Fitting a nanobody to a strand and a helix of a plasmid stabilization protein

A β-strand offers a partner backbone groups that need precisely placed hydrogen bonds, while a helix offers mostly side chains. The site on this plasmid stabilization protein from the Microgenomates group has both, with nonpolar residues lying among charged lysines. A binder must satisfy the backbone, cover the greasy surface and accommodate the charges all at once.

The target sequence, which may be one domain of the protein, is: MHKILIGKKAVKFLSKLDPKSYRIVSDAINKLAYLQTLKNLDIKALKGKFENMVRLRVGSRRILFTVDELKKEIKIWIIEDRGDVY

The starting binder is a 126-residue nanobody: QVQLQESGGGLVQAGGSLTLSCAVSGLADEIVTTGWFRQAPGKEREFVAAITVFDVIKYYTDSVKGRFTISRDNAKNTVFLQMNSLKPEDTAVYYCAANVWSHVNTPHDYRRWDYWGQGTQVTVSS

Co-folded model of the target and the binder:
Amino acid sequence: MHKILIGKKAVKFLSKLDPKSYRIVSDAINKLAYLQTLKNLDIKALKGKFENMVRLRVGSRRILFTVDELKKEIKIWIIEDRGDVY
Amino acid sequence: QVQLQESGGGLVQAGGSLTLSCAVSGLADEIVTTGWFRQAPGKEREFVAAITVFDVIKYYTDSVKGRFTISRDNAKNTVFLQMNSLKPEDTAVYYCAANVWSHVNTPHDYRRWDYWGQGTQVTVSS
Repeated sequence: MHKILIGKKAVKFLSKLDPKSYRIVSDAINKLAYLQTLKNLDIKALKGKFENMVRLRVGSRRILFTVDELKKEIKIWIIEDRGDVY
Repeated sequence: QVQLQESGGGLVQAGGSLTLSCAVSGLADEIVTTGWFRQAPGKEREFVAAITVFDVIKYYTDSVKGRFTISRDNAKNTVFLQMNSLKPEDTAVYYCAANVWSHVNTPHDYRRWDYWGQGTQVTVSS
């Protein structure tokens, strides 16, 4: 089980979600703790200057995070509407 | 530097209430989560409750759910712990703690918290 860390920008985004959207996004975040069950999640590694950044799509939104396998940590840096930023 | 200062501790009768405050100062803009731990004599620090900035995520240990409420003053970097229906087993030194990340699934591990206050004594008499 990976430790899930959420940064300030991502927490701010979560604070603006309606209750239904919050539940959907938070459920997806909790699934990241169990990486071996990720086959039902829309995950893609990003390239270029976002080295080691991974994208998870959740409906109309995406979650940008990094994985540290040595520490078993997932840091969620950004949650945003799709099409705005990587 | 981040500095945490607790207040509001004291002696209270079982069934009574207390409100603890934690003022966060210094480089407080870096803080994402503020919370409370407690330590009874001879025991390890135990997680009590935590709240993130923007009041998005609140955590409670099971033994305080329904009795304790954590809140923030949005205009100030101050976090409150309202403790109702106090029991003798709530007697402890209560510590304010803060993190630069929200530790969604491991808030209970006191070794992973970045900053600590000096503690305030809460004593609940039977």

All structures and outcomes here are computed, and none has been tested by experiment. Residues are numbered sequentially along each chain, without an antibody numbering scheme.

At the start, the binder's CDR3 loop runs along the target's first strand, pairing its backbone with Ile4 and Ile6. CDR2 lies against the target's helical residues, including Val11, Ser15 and Tyr22, and CDR1 meets the target's Lys8. Each trial makes one or more substitutions in the current lead, the best design so far, and is judged against it.

Arg112 in the binder's CDR3 forms a salt bridge with the target's Glu73 and also lies against the positively charged Lys3. Does R112L weaken or strengthen the binder's predicted grip? It strengthens it, and Leu112 is carried forward. The leucine only grazes Lys3, and the salt bridge is gone. Relief from repulsion between like charges probably outweighs that loss.

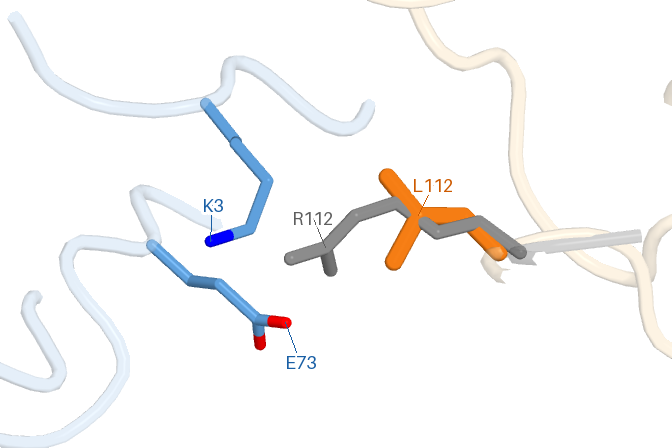
R112L beside the target's Lys3 and Glu73, with the old side chain gray, the new one orange and target residues blue. Dashes in these pictures mark polar contacts in a single prediction; the text counts only contacts that most of the models share.

Also in CDR3, Trp101 rests against the target's Leu5, Ile6, Gly7, Lys75 and Trp77, while His103 touches Leu5. Does W101Y/H103W improve predicted binding, or is it a liability? It is a serious liability, and the lead stands. The binder no longer settles into a reliable position. Tyrosine may cover too little surface, or the new tryptophan may crowd the strand, but the effects cannot be separated.

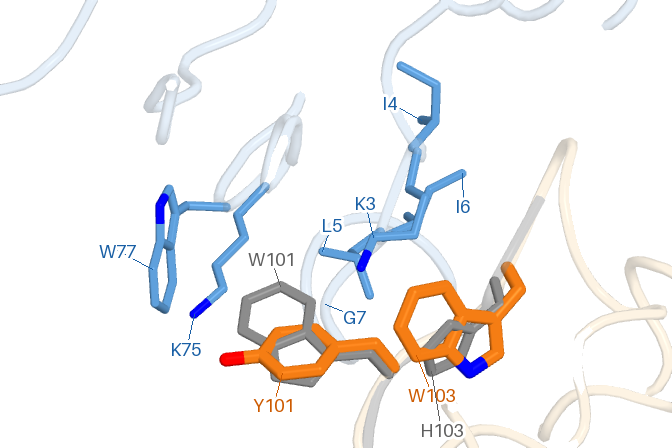
W101Y/H103W with the target's Lys3 to Gly7, Lys75 and Trp77.

The binder's Phe54, in CDR2, lies across the target's Lys8, Val11, Lys12 and Ser15. What is the predicted verdict on F54L? Detrimental, so phenylalanine stays. Leucine keeps Lys12 and Ser15 but loses Lys8 and Val11. A broad ring seems to span these helical turns better than a smaller, branched side chain.

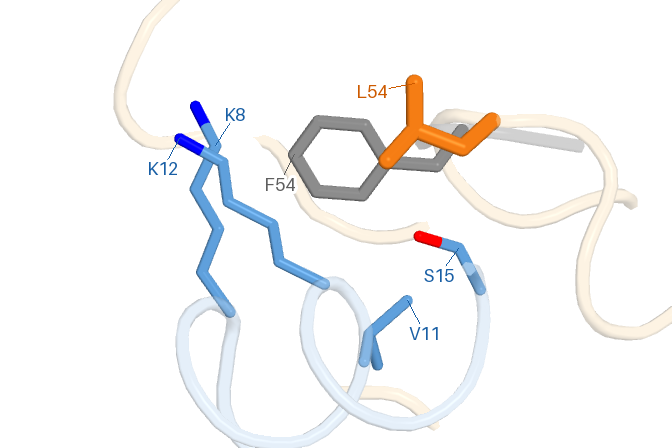
F54L with the target's Lys8, Val11, Lys12 and Ser15.

In CDR3, Ser102 pairs its backbone with the target's Ile6. The binder's Asn105 hydrogen-bonds to the target backbone at His2 and Ile4 and touches Lys3 and Ile4. Is S102A/N105Y harmful or helpful to the modelled complex? Harmful, and both substitutions are dropped. Ala102 keeps the backbone bond. Tyr105 contacts the target's Met1, Ile4, Asn30 and Ala33 and hydrogen-bonds to Asn30, but gives up the asparagine's bonds to the backbone. That trade may be the cause, although the alanine could contribute.

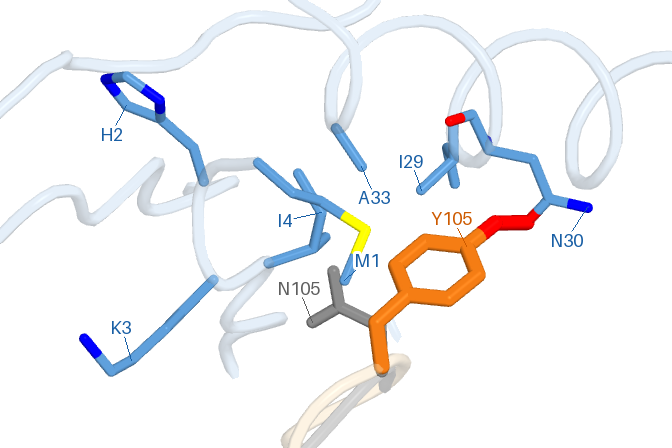
N105Y with the target's Met1 to Ile4, Ile29, Asn30 and Ala33.

Thr52 in the binder's CDR2 only brushes the target's Val11. Is T52N expected to loosen or tighten the hold on the target? It loosens it, so threonine remains. Asparagine makes fuller contact with Val11, which does not explain the decline. One possibility is that a polar amide gains little against a hydrocarbon side chain.

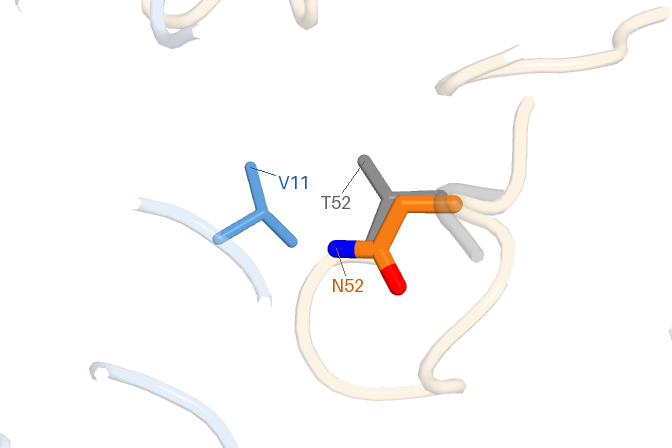
T52N next to the target's Val11.

The binder's Asn105 bonds to the target backbone at His2 and Ile4. Is N105W, made alone, a gain or a liability for predicted binding? A major liability, and the lead is unchanged. No dependable bound arrangement emerges. The bulky indole probably cannot reproduce the hydrogen bonds of the small amide.

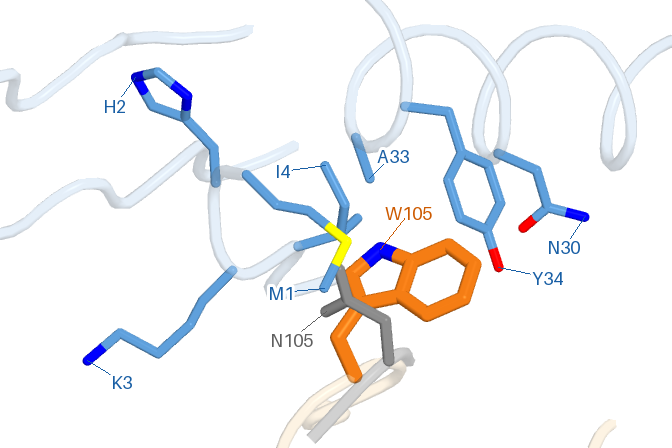
N105W with the target's Met1 to Ile4, Asn30, Ala33 and Tyr34.

The binder's Phe54 covers the target helix from Lys8 to Ser15, and Thr106 in CDR3 leans on the target's Lys3. What verdict does the prediction give F54L/T106P? Strongly detrimental, and neither is kept. The binder's placement becomes uncertain. F54L alone cost less, so proline probably adds damage, perhaps by constraining the backbone next to Asn105.

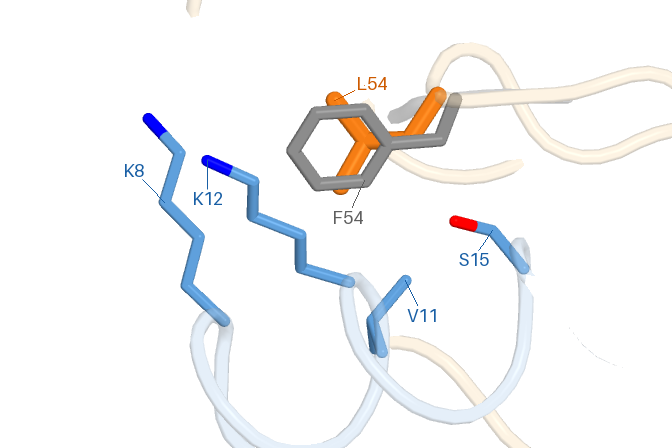
F54L with the target's Lys8, Val11, Lys12 and Ser15.

In CDR2, Ile57 sits just within reach of the target's Ile6 and Tyr22, while its neighbor Lys58 makes no lasting contact. Does I57F/K58I harm or help the computed complex? It helps, and both substitutions enter the lead. Phe57 nestles against the target's Ile6 and Leu14, whereas Ile58 still has no regular partner. The ring plausibly fills a nonpolar space between strand and helix, though removing the lysine's charge may also matter.

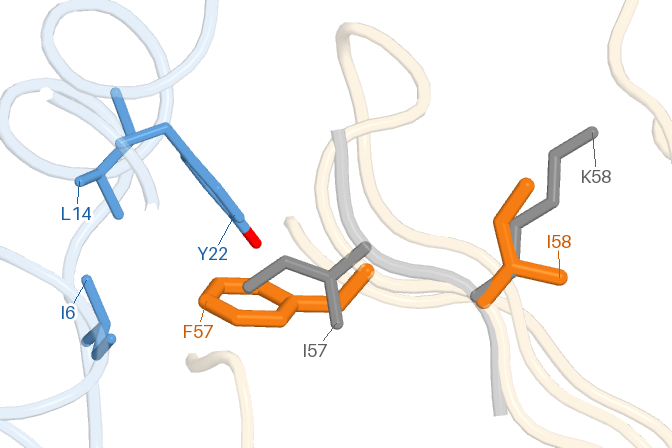
I57F/K58I with the target's Ile6, Leu14 and Tyr22.

Val104 in the binder's CDR3 pairs its backbone with the target's Ile4 and touches both Ile4 and Ile6. Does V104L make the predicted grip weaker or stronger? Stronger, and this becomes the current lead. Leucine keeps the same partners, and the binder's Ser102 now also rests against Ile6. The longer side chain may seat the loop more snugly on the strand.

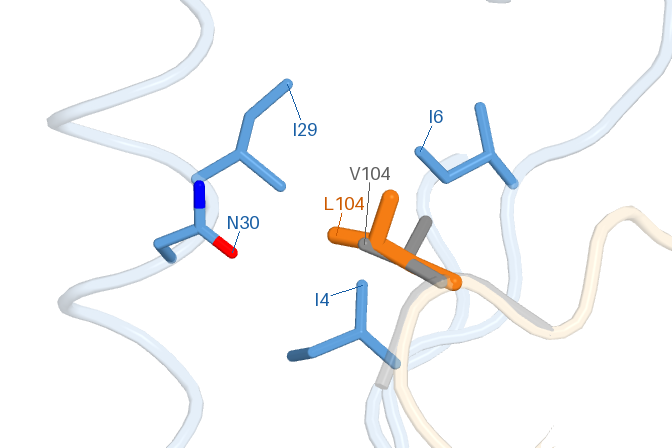
V104L with the target's Ile4, Ile6, Ile29 and Asn30.

Next to it, the binder's Asn105 still touches the target's Lys3 and Ile4 and bonds to the backbone at His2 and Ile4. Does N105I improve modelled binding or undermine it? It badly undermines it, so asparagine stays. The model finds no convincing way to seat the binder. Isoleucine is close to asparagine in size but has no polar group, which suggests that hydrogen bonding matters here beyond simple fit.

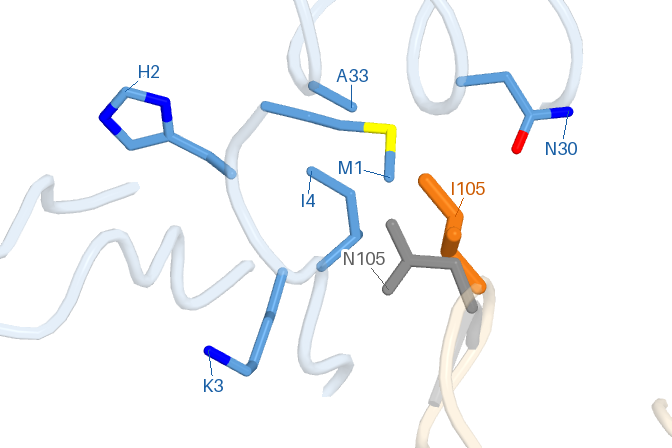
N105I with the target's Met1 to Ile4, Asn30 and Ala33.

The binder's Ser102 now meets the target's Ile6 through both a backbone bond and close contact. How is S102G predicted to fare? It is about neutral, and the lead keeps serine. Glycine preserves the backbone bond, although it and the binder's Phe57 no longer nestle against Ile6. Meanwhile the binder's Val53 picks up the target's Val11. The main job of position 102 appears to be done by its backbone.

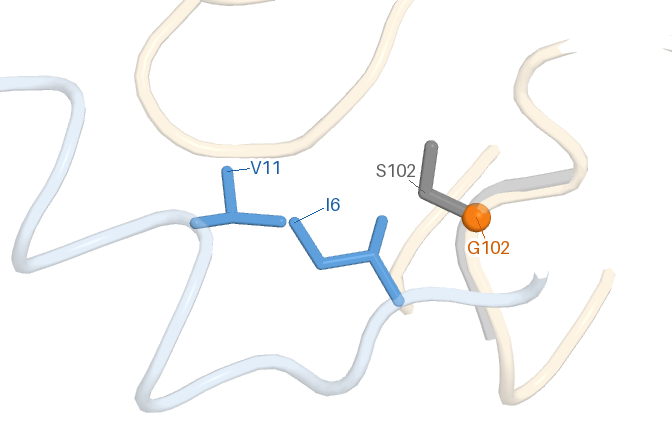
S102G with the target's Ile6 and Val11.

Phe57 in CDR2 lies against the target's Ile6 and Leu14. Is F57A helpful or harmful to the predicted complex? Very harmful, so the ring is retained. Alanine makes no persistent contact. The binder's Val56 gains Leu14 and its Leu112 gains the target's Lys3, but Ser102 slips off the side of Ile6, and Asn105 and Thr106 lose Lys3. The ring therefore seems both to fill space and to help position CDR3.

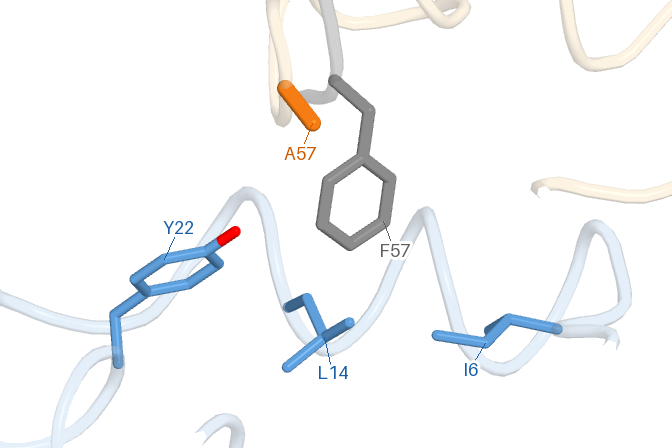
F57A with the target's Ile6, Leu14 and Tyr22.

The binder's Thr106 rests on the target's Lys3. Should T106L weaken or strengthen the computed grip? It weakens it greatly and is discarded. Leucine still touches Lys3, so the contacts leave the loss unexplained. Threonine's small, polar side chain may help shape the loop.

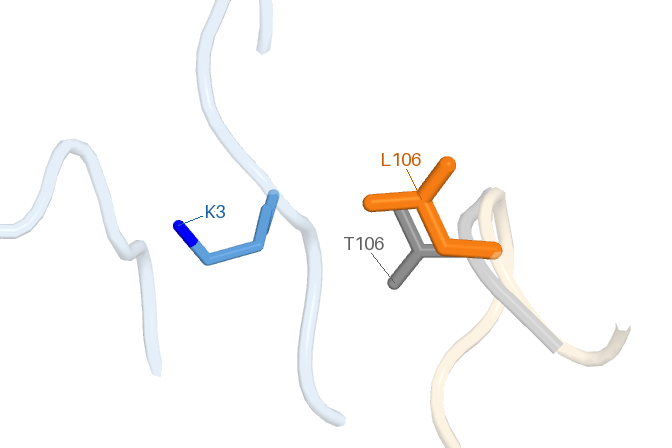
T106L beside the target's Lys3.

In CDR3, Ser102 bonds to and touches the target's Ile6, while Leu104 bonds to Ile4 and touches both isoleucines. Is S102V/L104Y an improvement in predicted binding or a liability? An improvement, and both are carried forward. The backbone pairing survives, and Val102 stays against Ile6. Tyr104 keeps both isoleucines, reaches the target's Ile29 and Asn30, and hydrogen-bonds to Asn30, while the binder's Asn105 loses its close packing with Ile4. The tyrosine's reach and valine's preference for strands could each contribute, and neither is tested alone.

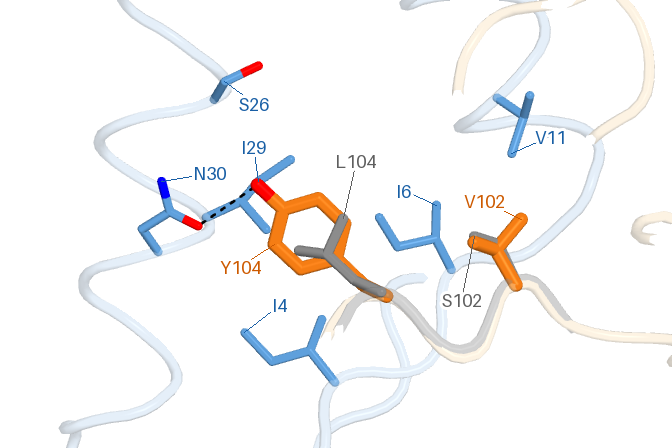
S102V/L104Y with the target's Ile4, Ile6, Val11, Ser26, Ile29 and Asn30.

The binder's Tyr104 now spans the target's Ile4, Ile6, Ile29 and Asn30, and Leu112 skims the target's Lys3. What is the computed verdict on Y104W/L112S? Heavily detrimental, and the lead holds. Trp104 keeps the hydrogen bonds and adds contact with the target's Ser26, but packs less against Asn30. Ser112 has no stable partner. The binder's Phe57 and Val102 trade their packing on Ile6 for the target's Tyr22 and Val11, respectively. The larger ring may displace its neighbors, though the serine could share the blame.

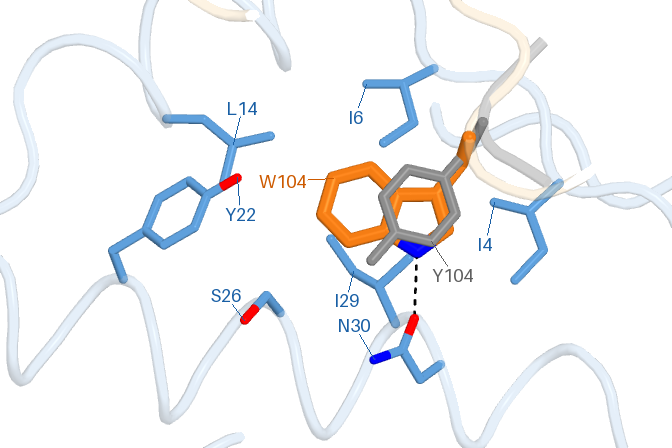
Y104W with the target's Ile4, Ile6, Leu14, Tyr22, Ser26, Ile29 and Asn30.

The binder's Phe57 and Tyr104 both touch the target's Ile6, with the first extending to Leu14 and the second to Ile4, Ile29 and Asn30. Does F57H/Y104N hurt or help the modelled complex? It hurts considerably, and neither is adopted. His57 hydrogen-bonds to the target's Tyr22 but leaves Ile6 and Leu14. Asn104 keeps the bonds to Ile4 and Asn30 but no longer reaches Ile29, and the binder's Asn105 regains contact with Ile4. Polar bonds apparently cannot repay the lost nonpolar coverage, though each substitution's share is unknown.

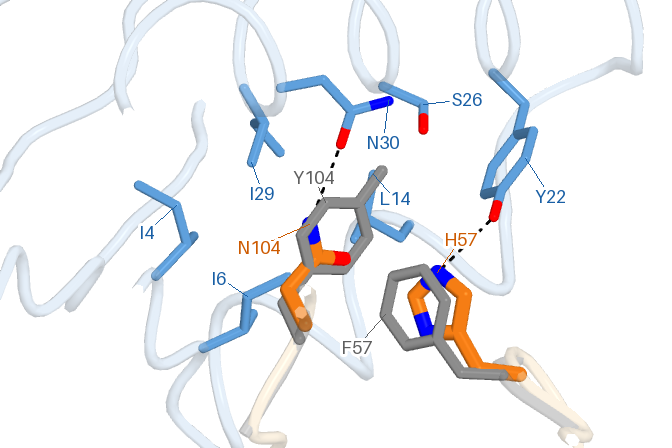
F57H/Y104N with the target's Ile4, Ile6, Leu14, Tyr22, Ser26, Ile29 and Asn30.

The best design overall carries I57F/K58I/S102V/V104Y/R112L. It is predicted to bind far better than the starting nanobody, with a confidently modelled interface.

Its sequence is: QVQLQESGGGLVQAGGSLTLSCAVSGLADEIVTTGWFRQAPGKEREFVAAITVFDVFIYYTDSVKGRFTISRDNAKNTVFLQMNSLKPEDTAVYYCAANVWVHYNTPHDYRLWDYWGQGTQVTVSS

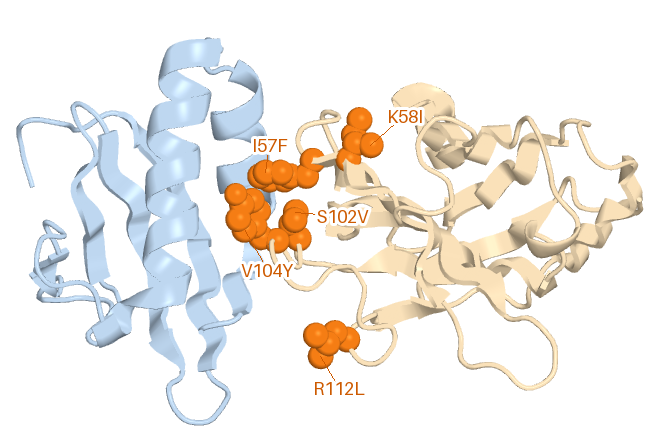
The final complex, with the target pale blue, the binder pale orange and side chains that differ from the start as orange spheres.

The predictions favor a binder whose CDR3 pairs with the target's Ile4 and Ile6 through the backbone at positions 104 and 102. The side chain at 102 appears flexible in its requirements, whereas 105 wants asparagine to bond with the backbone at the target's His2 and Ile4. Large nonpolar surfaces are favored alongside: phenylalanine at 57 over the target's Ile6 and Leu14, and phenylalanine at 54 along the helix. At 104, leucine beats valine, and tyrosine, paired with Val102, does better still while reaching the target's Ile29 and Asn30. Trp101 and His103 are best kept, although they are tested only together.

Near the target's Lys3, the predictions favor threonine at 106 and uncharged leucine over arginine at 112, even at the price of a salt bridge. They warn against shrinking either phenylalanine, placing asparagine at 52, or replacing Asn105 with a hydrophobic or aromatic residue. Tryptophan or asparagine at 104, histidine at 57 and proline at 106 also look unpromising, though each appears only alongside another substitution.